# Side-chain replacements in a minibinder against a bacterial DUF4160 domain-containing protein

Target sequence: MPTALSSGPYRFYFYSYDCSEPRHMHVDRESLSAKFWLDPDVSLAENYGFNRKELRDIERIARENIKLLRKAWDAFCHADPHAG

Starting binder sequence: GGEKELLARQEEALEATIRRIVKRLMRKFPKNGIITPKRRMRKVRKVVKKVRKEFPQFDEEELDSSAKRQFFEYFKENGIIYAATEEEYAALQQ

Here is the predicted structure of the unmutated complex.
Amino acid sequence: MPTALSSGPYRFYFYSYDCSEPRHMHVDRESLSAKFWLDPDVSLAENYGFNRKELRDIERIARENIKLLRKAWDAFCHADPHAG
Amino acid sequence: GGEKELLARQEEALEATIRRIVKRLMRKFPKNGIITPKRRMRKVRKVVKKVRKEFPQFDEEELDSSAKRQFFEYFKENGIIYAATEEEYAALQQ
Repeated sequence: MPTALSSGPYRFYFYSYDCSEPRHMHVDRESLSAKFWLDPDVSLAENYGFNRKELRDIERIARENIKLLRKAWDAFCHADPHAG
Repeated sequence: GGEKELLARQEEALEATIRRIVKRLMRKFPKNGIITPKRRMRKVRKVVKKVRKEFPQFDEEELDSSAKRQFFEYFKENGIIYAATEEEYAALQQ
């Protein structure tokens, strides 16, 4: 499960078997979790316990780091032998 | 190539194993019941303990995340309400 970013209490990661899905990040903090789509903009897919304030904070962090998050996904899921 | 596919297969095997354990642990939990963060986290830790030896390639954080995901998928499928805080739980009990 590649970790793309750790920001404050939040860990942004994805599962290797999800590479056929649209780009997304799982975000964990302690007992809480959420899933966010990265395209065409950051949007909530699933929420497991975060309140509205934390969801807005997570969205802000994801938008601030969107190029890094998309790159981490693409580098792992779309590792192209021709590109390397 | 092969390393990515191997990791994906290992992750799928972990998820399948965890899902079976979650189903068993939650068998007697009421449909449309309410679960608290403390109760869920105790169950998560129990799952992690059961799978650690079979899946040594994953660290504690990865096992914890996988267990949390499978509990949340189970809750969604079974109408179980997850109260994110004790305050929220109390409000749902009124």

The site on the DUF4160 domain-containing protein combines helix, strand and loop residues. Helix 1 of the 94-residue binder lies against target M1, Y15, S16, Y17 and F76. Helix 3 crosses strands bearing target R11, Y13, D28, E46 and Y48, while helix 2 and strand 2 meet the loop around target S31.

All structures and outcomes here are computed rather than measured, and real binding may differ. Each mutant is made from and compared with the working design, the best one so far.

## 1. E to R at position 11

Binder E11, in helix 1, hydrogen-bonds to the backbone of target M1 and S16 and to the S16 side chain, and touches Y15 and Y17. The mutant is far inferior by the score and is set aside. It cannot be placed reliably on the target. Arginine is longer and donates hydrogen bonds where glutamate accepts them, so it probably cannot satisfy the same partners.

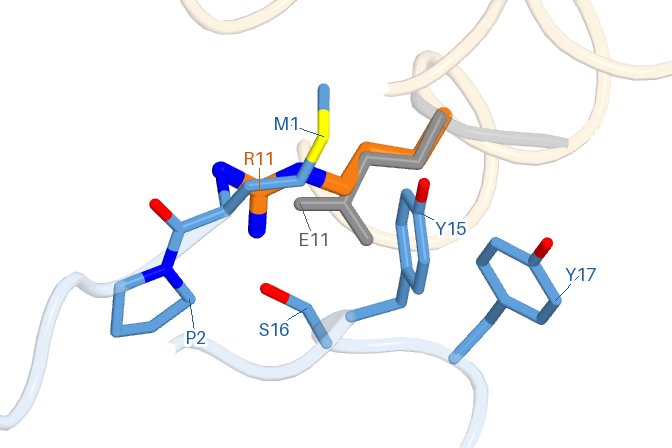
E to R at position 11, laid onto the earlier pose, with the old side chain gray, the new one orange and target M1, Y15, S16 and Y17 blue. These views use one predicted model apiece and draw its polar contacts as dashes; only those that persist from model to model count as bonds in the text.

## 2. E to M at position 15

In helix 1, binder E15 rests against target Y17 and hydrogen-bonds to it. The replacement is computed to be favorable and enters the working design. The methionine lies against target Y15 instead, suggesting that a flexible nonpolar chain suits this aromatic patch better than a carboxylate does.

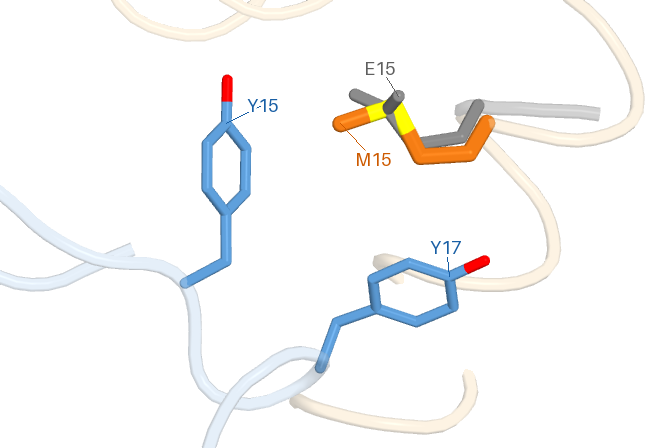
E to M at position 15, with target Y15 and Y17.

## 3. E to Y at position 11

Binder E11 now hydrogen-bonds to the backbone of target Y17 as well as M1 and S16. Tyrosine is computed to be strongly unfavorable, and glutamate stays. No dependable arrangement of the complex emerges. A bulky, neutral ring is probably a poor substitute for a carboxylate that engages several backbone groups at once.

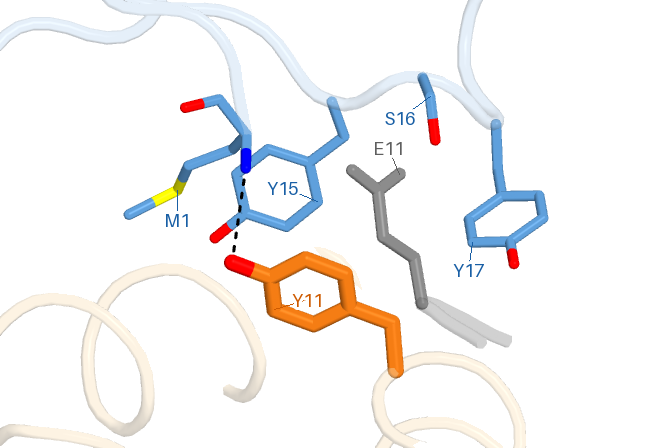
E to Y at position 11, with target M1, Y15, S16 and Y17.

## 4. R to H at position 69

Binder R69, in helix 3, leans on target Y15 and forms a salt bridge with D18. The mutant is about level by the score, so the working design stands. Histidine keeps the Y15 contact without the salt bridge, which therefore seems dispensable. Elsewhere, binder E73 comes near the like-charged target E46, and binder E11 loses its contact with target Y15 and its bond to the Y17 backbone.

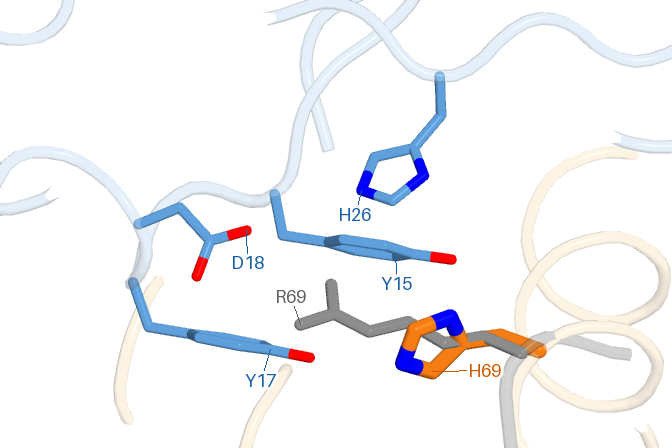
R to H at position 69, with target Y15, Y17, D18 and H26.

## 5. K to L at position 4

Early in helix 1, binder K4 touches target F76 and hydrogen-bonds to its backbone. The replacement is computed to be roughly neutral and is not kept. Leucine contacts target S16, F76 and C77, and this broader packing may offset the lost hydrogen bond.

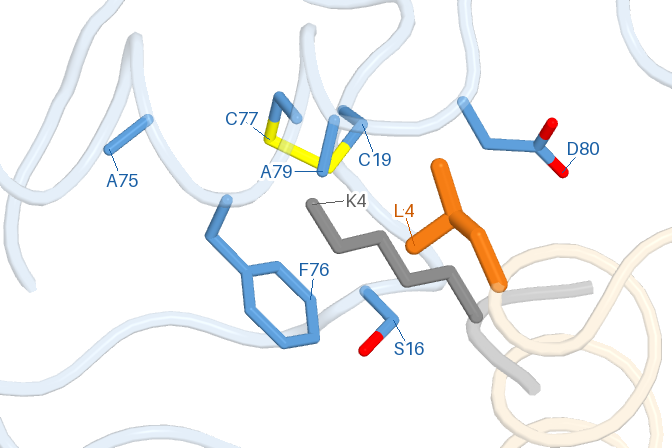
K to L at position 4, with target S16, F76, C77 and their neighbors.

## 6. L to Y at position 7

Binder L7, in helix 1, sits against target S16 and F76. The mutant is inferior by the score, and leucine remains. Tyrosine keeps F76 but trades S16 for target M1, hydrogen-bonding to its backbone, while binder R69 gains contact with target H26. The added contacts do not explain the decline; the smaller leucine may simply fit better.

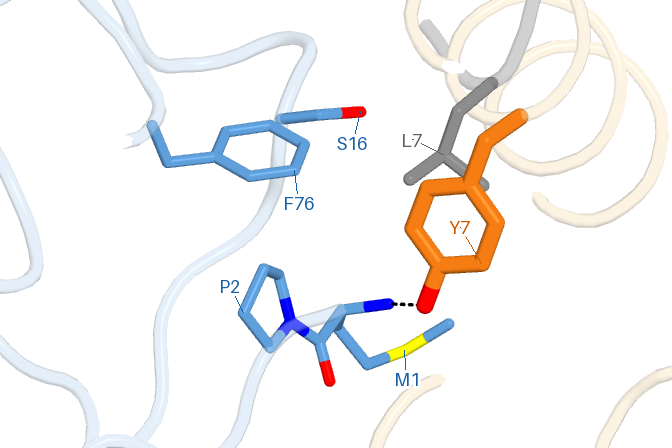
L to Y at position 7, with target M1, P2, S16 and F76.

## 7. E to M at position 12

Binder E12, also in helix 1, contacts target Y17. The score is essentially unchanged, and so is the working design. Methionine touches the same tyrosine, which suggests that this contact does not depend on a negative charge.

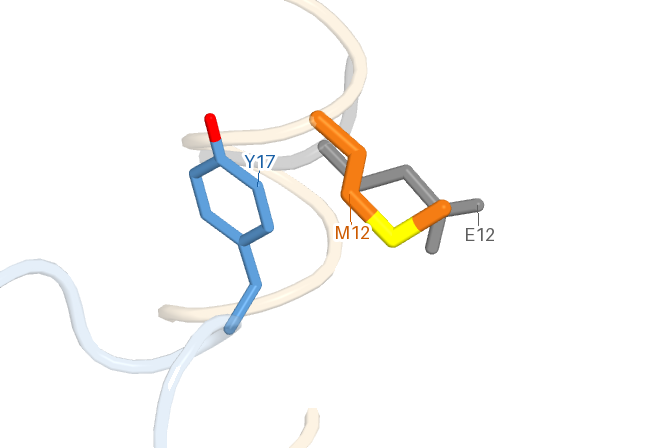
E to M at position 12, with target Y17.

## 8. S to K at position 65

From helix 3, binder S65 hydrogen-bonds to target R11 and D28 and lies against Y13. Lysine is computed to be highly unfavorable and is dropped. The prediction yields no trustworthy placement of the binder. A likely cause is that a long cation finds too little room against the target's strands and is repelled by R11.

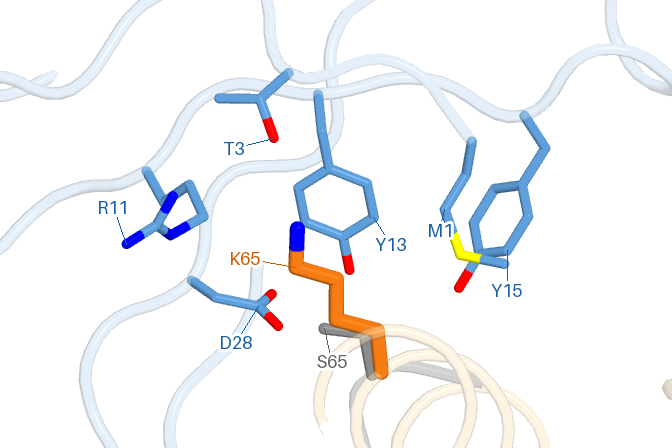
S to K at position 65, with target R11, Y13, Y15, D28 and their neighbors.

## 9. R to L at position 40

Binder R40, in helix 2, touches target S31 and hydrogen-bonds to its backbone. The mutant is far superior by the score and becomes the working design. Leucine only grazes S31, but binder Y82 regains hydrogen bonds to the S31 backbone and side chain that it makes in the starting design. The benefit may thus be indirect: arginine could compete with Y82 for this loop, whereas leucine leaves its polar groups free.

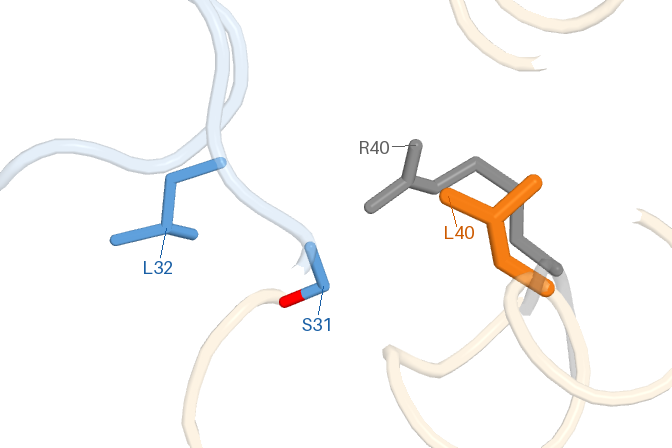
R to L at position 40, with target S31 and L32.

## 10. P to A at position 37

Binder P37, in helix 2, makes only marginal contact with target S31. Alanine is computed to be favorable and is carried forward. Its contact with S31 is just as faint, so the interface does not account for the gain. Alanine may let the helix settle more easily, since it lacks the ring that constrains proline's backbone.

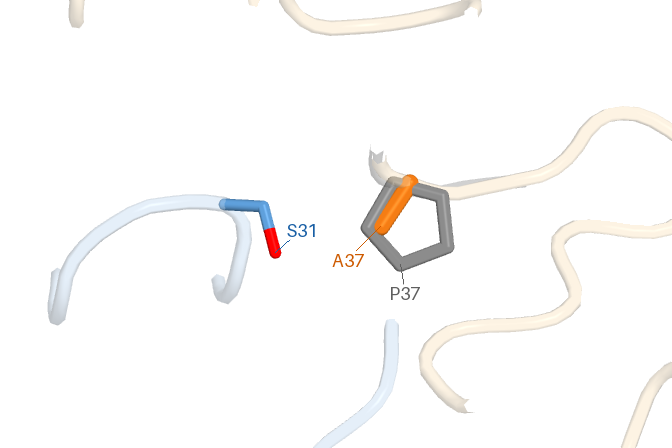
P to A at position 37, with target S31.

## 11. R to M at position 69

Binder R69 still touches target Y15 and pairs with D18. The replacement is computed to be about neutral, and arginine is retained. Methionine gives up the salt bridge and contacts target Y15 and H26. Binder A8 and M15 both reach target Y17, while binder E73 approaches the like charge of target E46. Added packing plausibly balances poorer electrostatics.

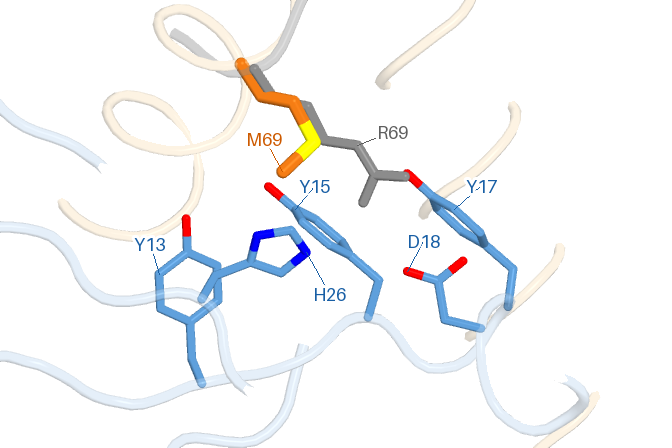
R to M at position 69, with target Y13, Y15, Y17, D18 and H26.

## 12. E to R at position 12

In the working design, binder E12 continues to rest on target Y17. The mutant is comparable by the score and is not adopted. Arginine preserves the contact, and binder A8 and R69 also meet that tyrosine. With acidic, nonpolar and basic residues faring alike, charge seems to matter little here.

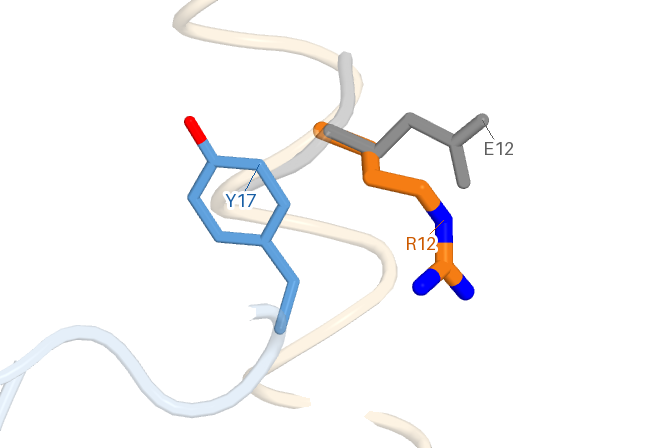
E to R at position 12, with target Y17.

## 13. Y to L at position 82

Binder Y82, in strand 2, hydrogen-bonds to the backbone and side chain of target S31 and lies against Y48 and G49. Leucine is computed to be unfavorable, so tyrosine stays. The shorter side chain merely brushes target S31, L32, Y48 and G49, although the backbone of binder S65 gains a hydrogen bond to target Y15. Tyrosine probably serves by spanning this patch, but the roles of ring and hydroxyl cannot be separated because both are lost together.

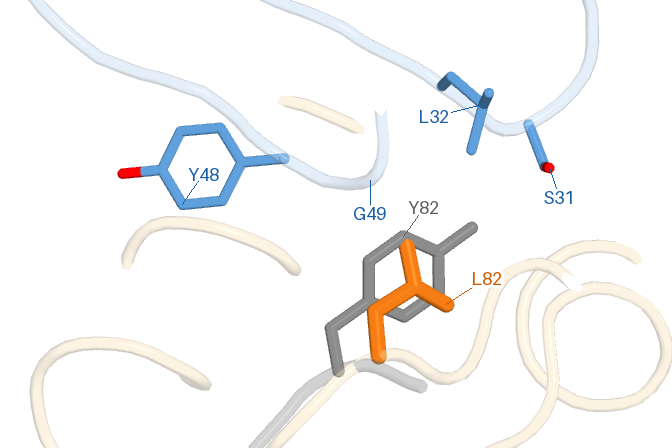
Y to L at position 82, with target S31, L32, Y48 and G49.

## 14. S to A at position 65

Binder S65 sits against target Y13, with its hydroxyl bonded to R11 and D28. The mutant is roughly equivalent by the score, and serine is kept. Alanine holds the Y13 contact without the hydrogen bonds. Taken with the lysine mutant, this suggests that small size matters more here than the hydroxyl does.

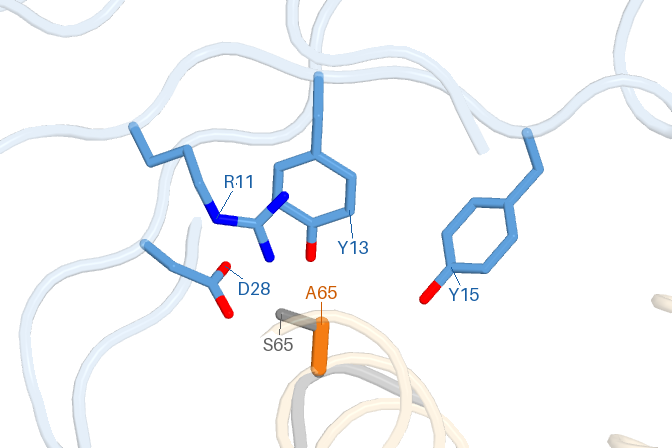
S to A at position 65, with target R11, Y13, Y15 and D28.

## 15. K to R at position 4

Binder K4 now contacts target F76 and C77 and hydrogen-bonds to the C77 backbone. The replacement is computed to make little difference and is left out. Arginine touches the same residues and shifts the hydrogen bond to the F76 backbone. As with leucine, this edge of the site appears to accept different ways of making contact.

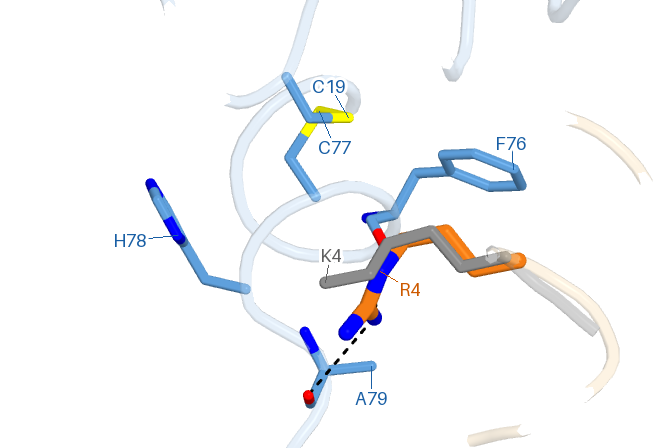
K to R at position 4, with target F76, C77 and their neighbors.

## 16. E to D at position 11

Binder E11 hydrogen-bonds to the backbone of target M1, S16 and Y17 and also touches Y15. The mutant is inferior by the score, leaving the working design as it is. Aspartate bonds to the backbone and side chain of S16 and touches Y17, but no longer reaches M1 or Y15. Binder L7 loses target S16, and binder F58 loses target M1. In return, binder M15 meets target Y17, and the backbone of binder S65 bonds to target Y15. Since the charge is unchanged, the shorter reach is the likely cause of the decline.

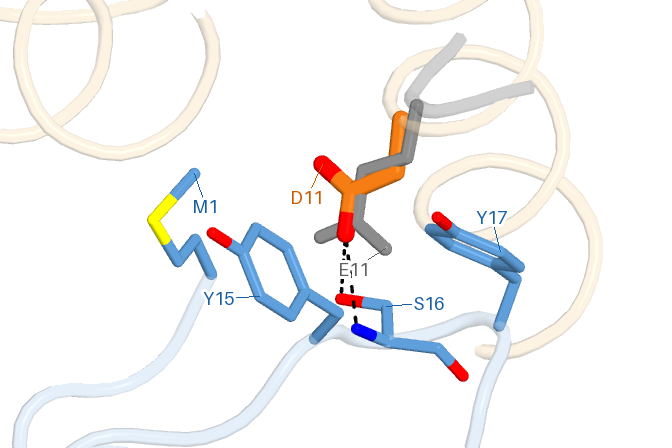
E to D at position 11, with target M1, Y15, S16 and Y17.

## The resulting design and the target's preferences

The best design is the mutant from section 10, which combines E to M at position 15, R to L at position 40 and P to A at position 37. It is far superior to the start by the score, and its interface is predicted with confidence.

Final binder sequence: GGEKELLARQEEALMATIRRIVKRLMRKFPKNGIITAKRLMRKVRKVVKKVRKEFPQFDEEELDSSAKRQFFEYFKENGIIYAATEEEYAALQQ

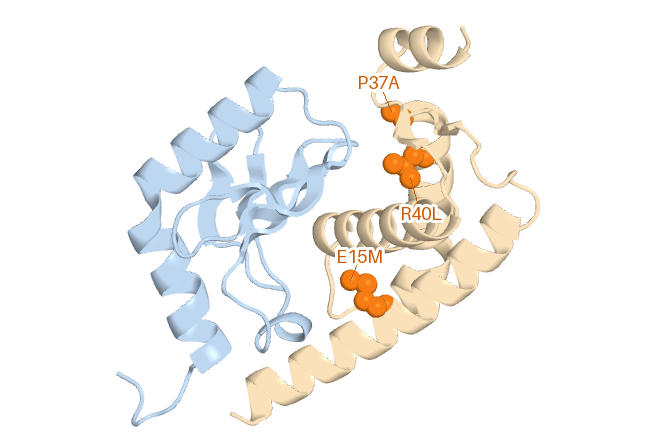
The final complex, with the target pale blue, the binder pale orange and the side chains that differ from the start as orange spheres.

In helix 1, the predictions favor glutamate at position 11, apparently for a carboxylate long enough to reach the backbone of target M1, S16 and Y17. Nearby they prefer leucine to tyrosine at position 7, against target F76, and methionine to glutamate at position 15, against target Y15. In helix 3 they favor a small residue at position 65, either serine or alanine. Around target S31 they favor tyrosine at position 82, together with leucine at 40 and alanine at 37, both of which make little direct contact.

Binder positions 4, 12 and 69 tolerate every replacement tried. The modelled salt bridges from binder E61, K68 and K76 to target R11, D28 and E46, respectively, remain untested. The predictions argue against aspartate at position 11, tyrosine at 7 and leucine at 82, and most strongly against arginine or tyrosine at 11 and lysine at 65.